# Reading the interface of a minibinder against a Bacillus rubrerythrin family protein

The surface in question, on a rubrerythrin family protein from an unclassified Bacillus, comprises a tyrosine-rich N-terminal stretch, a helix face with both aliphatic and charged side chains, and a neighbouring loop and helix. A 94-residue minibinder covers it, mainly with its second and third helices.

Target: MYSYQHPNYYYDYYRQVDPQLEADIEKAINLKYNAINCLAQLSQQAPDNATKVVINEIREDDIKHYQAFQQIYRILTGKTLDAKITQVCGKTFKQGIEGSFIGEQYDSRFYLKIADSATNQTVKNIFYRAAIEDGIHANWFLYYMIKNK

Starting binder: MSRLERELEEFFEEVKEENGDDVDLFDLILLVIDVVPPVEIEESSDDDSSEESENRLITKLLLIFLALPDFVRKNPNATLEEFKEEVMRVVASV

Here is the predicted structure of the unmutated complex.
């Protein structure tokens, strides 16, 4: 009968991830956690149902990214990050879409950096896809900024 | 039945005995992560210093565990048995 002590042994093997990559993935997780929170508020502020639907779809994409980043972090480090709310959300729809646009632009570039520094091809592909999708999200927010001038 | 499949069957039997069908499937994903990696490491080649071997193992684990949240999101009313069947299917496919 096996003693159930295997998880610690496994995670000791994988603890030797590049410290910079580990820190960058932690930041990616926190960025998505905060974006998901602010997008919920933004969705409630949307001026019409069509806009609300798009914001909710963007939020669902960010939830998928967040979950993938936590799984990567767990597999590479043996840890689960207790993400923190640190971002103040926009008080109005206009402020929120501007903040979301800026955030998606920076996040897209940051995930390209992470993908470039990762050595595992599946990890690279996950971050490349997240970067592309955040670029698409930024296009939506730019559109809403123009439409709601 | 593979050793991994036996370990997973035992794990799910314990979950059922302790909780019945009243279990949050997202919480279970985290526990499955504690079961699969030790067995996969033991079944892998003794050459554990190879960068290629490590990358293959990491890739295999990622493919298994990234599929599980997707399943739970798409099937929010899945039973414990349905979740177990999906875990077994994914494990067998990689």
């Amino acid at each position: 009968m096996y003693s159930y002590q295997h998880p610690n042994y496994y995670y000791d093997y994988y603890r030797q991830v590049d410290p910079q990559l580990e820190a960058d993935i932690e930041k990616a997780i926190n960025l998505k956690y905060n974006a998901i929170n602010c997008l919920a508020q933004l969705s409630q502020q949307a001026p019409d149902n069509a806009t609300k639907v798009v914001i909710n779809e963007i939020r669902e994409d960010d939830i998928k990214h967040y979950q993938a980043f936590q799984q990567i972090y767990r597999i590479l480090t043996g840890k689960t990050l207790d993400a923190k709310i640190t971002q103040v959300c926009g008080k109005t729809f206009k402020q929120g879409i501007e903040g979301s646009f800026i955030g998606e632009q920076y996040d897209s570039r940051f995930y390209l950096k992470i993908a470039d520094s990762a050595t595992n091809q599946t990890v690279k592909n996950i971050f490349y896809r997240a970067a592309i999708e955040d670029g698409i999200h930024a296009n939506w927010f730019l559109y809403y900024m123009i439409k709601n001038k | 039945m593979s050793r991994l499949e036996r370990e997973l069957e035992e794990f799910f039997e314990e979950v059922k005995e302790e909780n019945g069908d009243d279990v949050d499937l997202f919480d279970l994903i985290l526990l499955v992560i504690d079961v699969v990696p030790p067995v996969e490491i033991e079944e892998s080649s003794d050459d554990d210093s190879s960068e290629e071997s490590e990358n293959r193992l990491i890739t295999k684990l990622l493919l298994i565990f990234l599929a599980l949240p997707d399943f739970v999101r798409k099937n929010p009313n899945a039973t414990l048995e349905e979740f177990k069947e999906e875990v077994m299917r994914v494990v067998a496919s990689v």

All structures and outcomes here come from computation, not experiment. Each design is compared with the template, meaning the best design so far, and all mutations are in the binder.

## 1. L62E

Leu62, in binder helix 3, rests against the target's Ile72, Ile75 and Thr122. Owing to L62E, the complex is predicted to weaken. The variant cannot be placed reliably, so its contacts are unknown. The likely cost is stripping water from a carboxylate in a largely nonpolar patch.

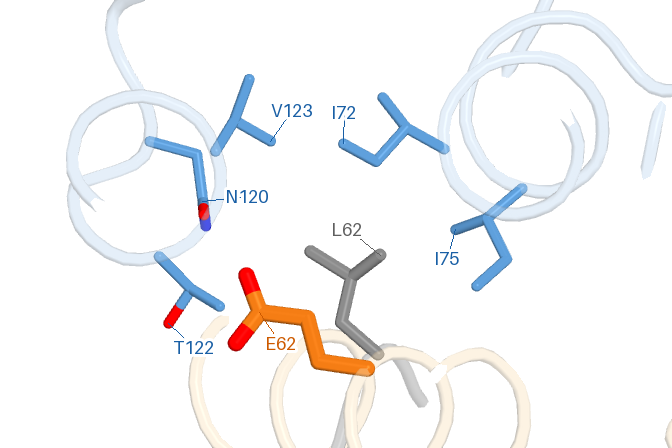
L62E overlaid on the template's pose near target Ile72, Ile75 and Thr122, with the old side chain gray, the new one orange and target residues blue. In every panel, a dashed line is a polar contact in that particular model; the description keeps to bonds found in a majority of the models.

## 2. D34N and L61A

Asp34, in binder helix 2, forms a salt bridge with target Arg74, while Leu61 in helix 3 leans on target Ile75. Here is the prediction for D34N with L61A: binding is down. No dependable binding mode emerges. One mutation removes a charge and the other trims a hydrophobic side chain, and this design cannot separate their effects.

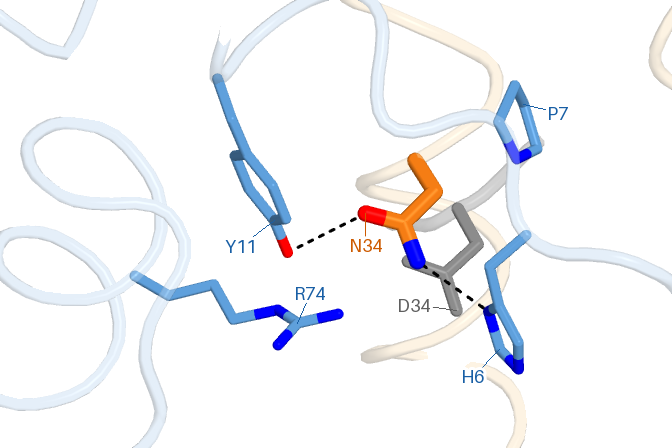
D34N beside target His6, Tyr11 and Arg74.

## 3. I33Y and V35E

In helix 2, Ile33 lies against target Arg74 and Val35 against target Tyr4. Versus the template, the I33Y/V35E variant is predicted to be the weaker binder. Its placement is uncertain. A bulky ring at 33 or a charge at 35 could disturb the nonpolar packing, but neither is tested alone.

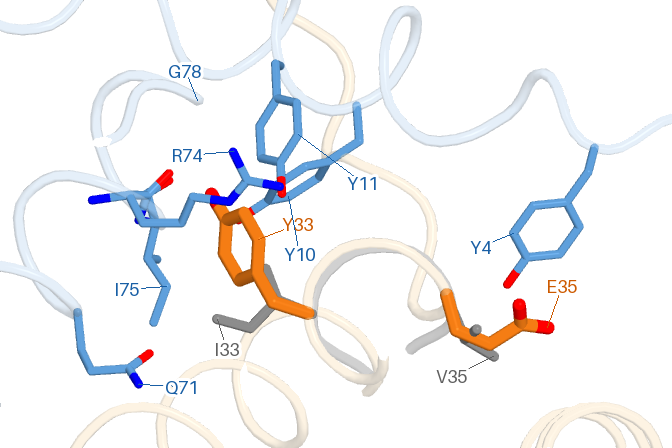
I33Y and V35E overlaid on the template's pose near target Tyr4, Arg74 and Ile75.

## 4. L61I

Binder Leu61 touches target Ile75. L61I is expected to weaken binding, and the model settles on no clear arrangement. The two isomers are similarly hydrophobic, so shape probably matters: isoleucine branches closer to the backbone and may fit less well against Ile75.

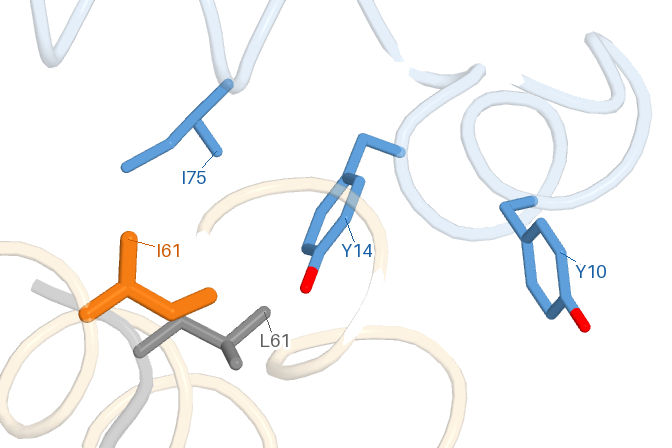
L61I with target Tyr10, Tyr14 and Ile75.

## 5. D34G

This mutation removes the Asp34 side chain that pairs with target Arg74. Carrying D34G, the binder is predicted to attach less firmly. Its position on the target is unresolved. Glycine cannot make the salt bridge and may also loosen helix 2.

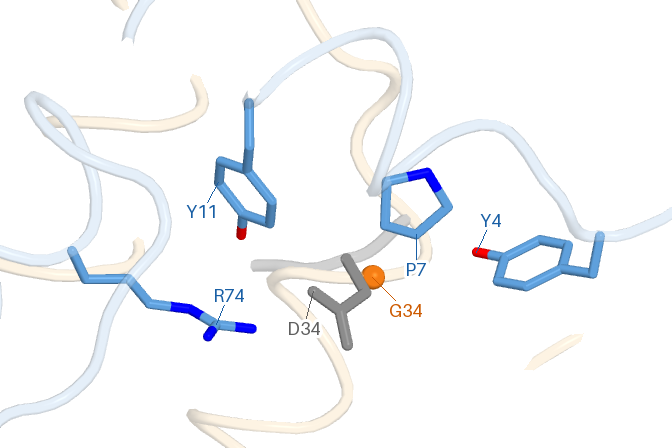
D34G overlaid on the template's pose near target Tyr4, Tyr11 and Arg74.

## 6. D34E

Here Asp34, the partner of target Arg74, keeps its charge and gains a methylene. Owing to D34E, the modelled complex weakens. There is no trustworthy structure to inspect, but charge alone seems insufficient. The carboxylate probably needs to sit at aspartate's distance from the backbone.

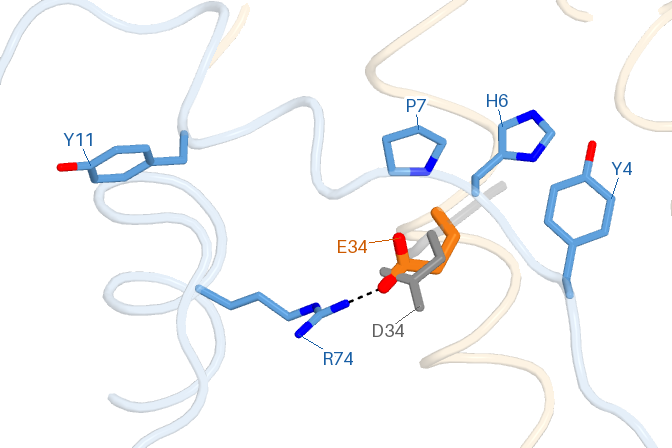
D34E among target Tyr4, His6, Tyr11 and Arg74.

## 7. P37A

Pro37, in helix 2, sits against target Tyr10. The computed call for P37A: binding is up.

Ala37 itself makes no persistent contact. Instead the binder shifts, bringing its Leu31 onto target Tyr2 and its Asp34 onto target Tyr4. Proline restricts the backbone and lacks the amide hydrogen used in helical hydrogen bonds, so replacing it plausibly lets helix 2 settle better. P37A becomes part of the template.

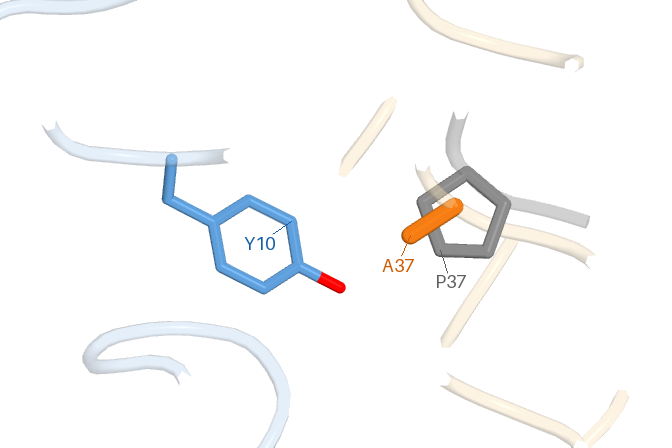
P37A next to target Tyr10.

## 8. L62Y

Leu62 starts out nestled against target Ile72, Ile75 and Thr122. Versus the template, the L62Y variant is predicted to be much the weaker binder, with no convincing docked structure. Tyrosine is probably too large, and it carries a polar hydroxyl. Together with L62E, this suggests a site suited to a medium-sized, nonpolar side chain.

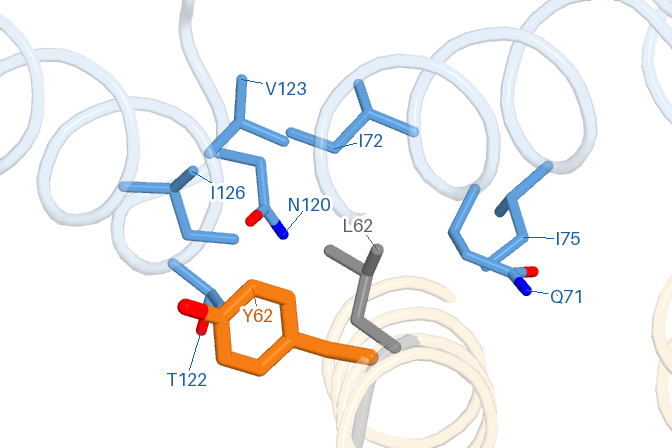
L62Y overlaid on the template's pose near target Ile72, Ile75, Thr122 and Ile126.

## 9. A37N

Ala37 has no lasting target contact in the template. A37N is expected to weaken binding, and the variant's orientation is unclear. Lost contacts at this position cannot explain the result. Asparagine, like proline, is a poorer helix former than alanine, so backbone preference could account for all three residues tried here.

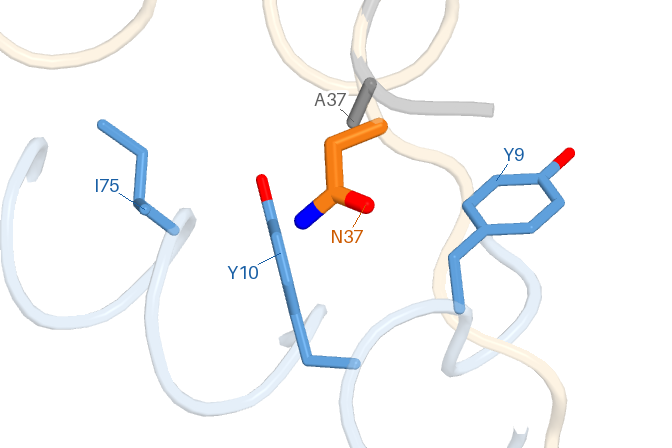
A37N overlaid on the template's pose near target Tyr9 and Tyr10.

## 10. N55K

Asn55, in helix 3, lies against target Asn120, and the two share a hydrogen bond involving the backbone. Carrying N55K, the binder is predicted to attach far less firmly. No reliable complex is obtained. A backbone bond might survive a side-chain swap, so the inference is that long, charged lysine spoils the close fit that a compact amide allows.

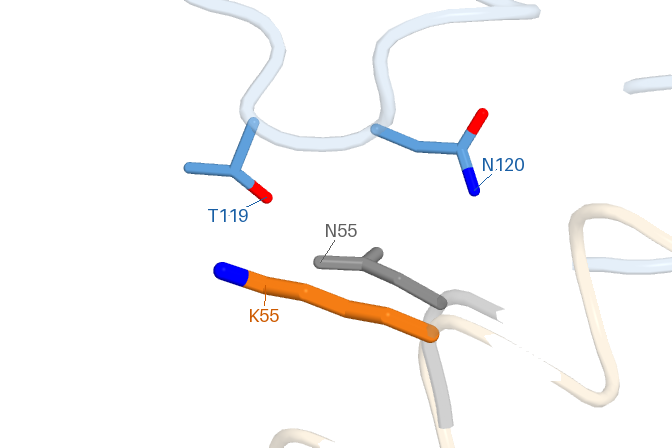
N55K beside target Thr119 and Asn120.

## 11. D34A

In the current template, Asp34 touches target Tyr4 and His6, hydrogen bonds to His6 and keeps its salt bridge to Arg74. Owing to D34A, the complex is predicted to weaken sharply. The binder finds no well-defined position. Alanine suits helices, so the missing polar interactions are a likelier cause than a loosened backbone.

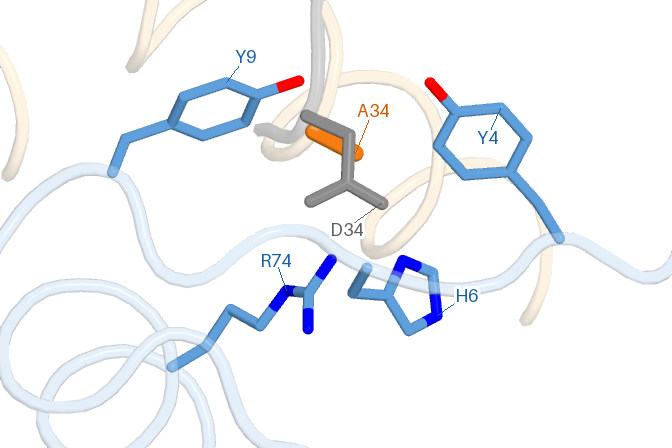
D34A overlaid on the template's pose near target Tyr4, His6 and Arg74.

## 12. D34N

Asp34, with its links to target Tyr4, His6 and Arg74, now becomes asparagine with no accompanying mutation. The prediction for D34N: binding is far down. The docking is again uncertain. Asparagine has nearly the same shape and can still hydrogen bond, which points to the negative charge as an important ingredient.

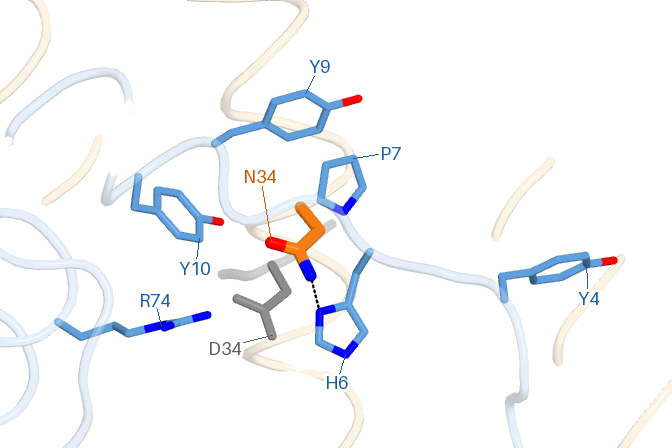
D34N with target Tyr4, His6 and Arg74.

## 13. D34E and F65Y

Asp34 links target His6 and Arg74, while Phe65 in helix 3 only grazes target Gln71 and Ile75. Versus the template, the D34E/F65Y variant is predicted to be the weaker binder. Its contacts cannot be read with confidence. D34E was unfavorable alone in design 6 and may suffice to explain this, leaving the effect of F65Y unknown.

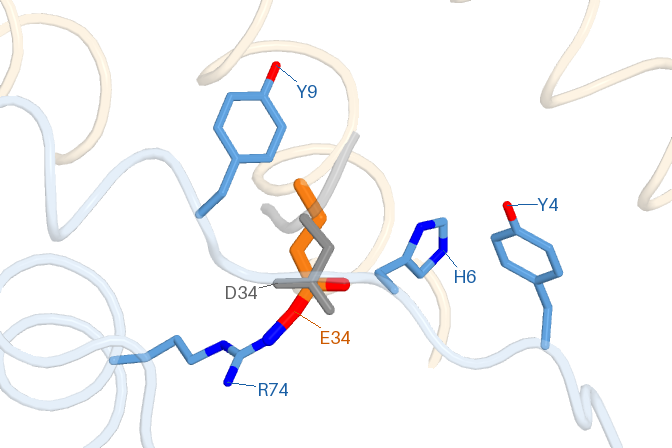
D34E near target Tyr4, His6 and Arg74.

## 14. L30E and E54R

Leu30, in helix 2, contacts the target's loop residue Thr80, and Glu54, in helix 3, lies on target Tyr14. L30E with E54R is expected to improve binding substantially.

Glu30 forms a salt bridge with target Arg74, and Arg54 lies against target Tyr13 and Gln16. The binder also moves: its Pro38, Glu42 and Leu57 meet target Tyr10, Tyr9 and Tyr13 respectively, while Leu31 leaves Tyr2.

Both mutations make chemical sense. Arginine's guanidinium can engage more than one carboxylate, which favors another acid near Arg74. Its long, flat-ended side chain also lies well on aromatic rings, which suits position 54. Neither can be credited alone, and both enter the template.

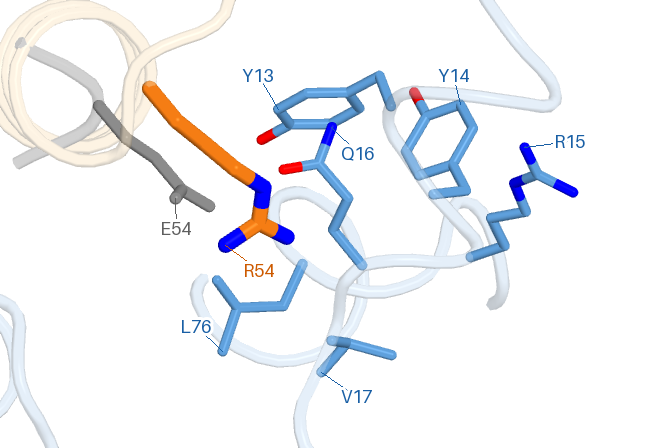
E54R with target Tyr13, Tyr14 and Gln16.

## 15. T59S

Thr59, in helix 3, hydrogen bonds to target Asn120. Carrying T59S, the binder is predicted to attach less firmly.

Ser59 keeps that bond and adds one to target Thr122, but the binder shifts. Its Leu31 and Ala37 pick up target Tyr2 and Tyr10, Pro38 trades Tyr10 for Tyr9, and Ile41 loses both Tyr10 and Tyr14. Threonine's methyl may help hold the binder in register, and the added hydrogen bond apparently does not repay the disturbed packing.

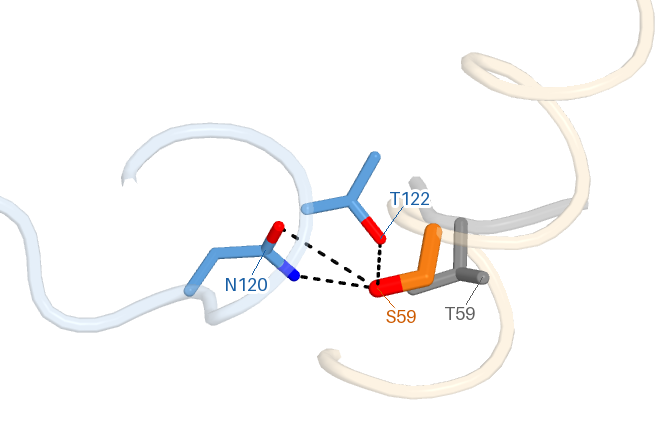
T59S beside target Asn120 and Thr122.

## 16. P69S

Pro69, in helix 3, just brushes target Gln67 and Gln71. Owing to P69S, the complex is predicted to strengthen greatly.

Ser69 holds no consistent contact, and the changes appear elsewhere. Binder Phe26 reaches target Gln67, Glu30 adds packing against Arg74, and Ile33 moves from Arg74 to Gln71. Arg54 loses target Gln16, and Phe65 loses Ile75. These exchanges do not clearly explain so large a gain, though removing proline may relax the helix, as suggested for position 37. P69S is kept.

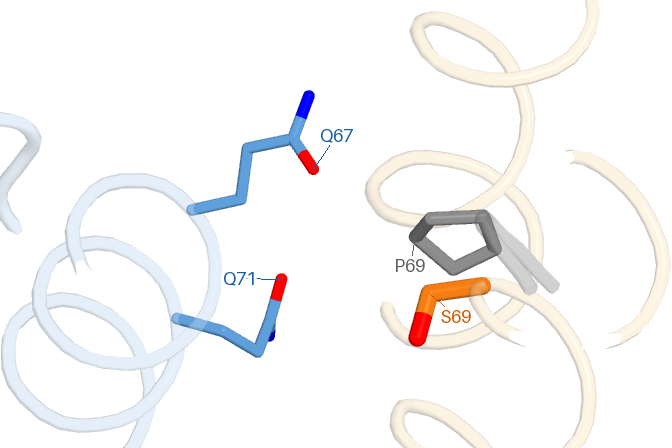
P69S near target Gln67 and Gln71.

## What this target wants from a binder

The best design overall is design 16, which carries L30E, P37A, E54R and P69S. Its interface is modelled with confidence, and it is predicted to bind far better than the starting binder.

Final binder: MSRLERELEEFFEEVKEENGDDVDLFDLIELVIDVVAPVEIEESSDDDSSEESRNRLITKLLLIFLALSDFVRKNPNATLEEFKEEVMRVVASV

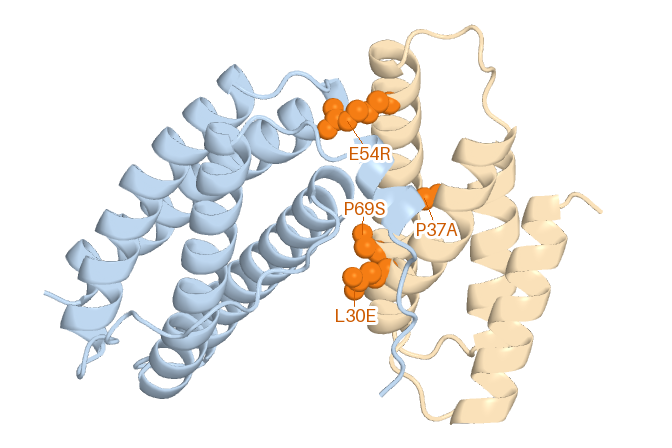
The whole final complex, with the target pale blue, the binder pale orange and the side chains that differ from the start as orange spheres.

The predictions favor a hydrophobic centre on helix 3, where binder Ile58, Leu61, Leu62 and Leu66 together cover target Ile72, Ile75, Leu76 and Ile126. Leucine is preferred at 61 over isoleucine, and at 62 over glutamate or tyrosine.

They also favor acidic side chains facing target Arg74. Aspartate at 34 beats every replacement tried, whether smaller, neutral or longer, and in the final model it also hydrogen bonds to target Tyr11. Glu30 supplies another salt bridge, although its benefit is only seen together with Arg54.

Around target Asn120, the preference is for compact polar residues, Asn55 and Thr59, over lysine and serine respectively. The target's tyrosines offer broad packing surfaces: binder Ala37, Pro38, Ile41, Arg54 and Leu57 cover Tyr9, Tyr10, Tyr13 and Tyr14, while helix 1 reaches Tyr2.

Finally, the predictions favor alanine at 37 and serine at 69 over proline, probably for backbone reasons. They argue against charge or extra bulk in the hydrophobic centre, against altering Asp34, and against gaining a hydrogen bond at the expense of packing on the tyrosines.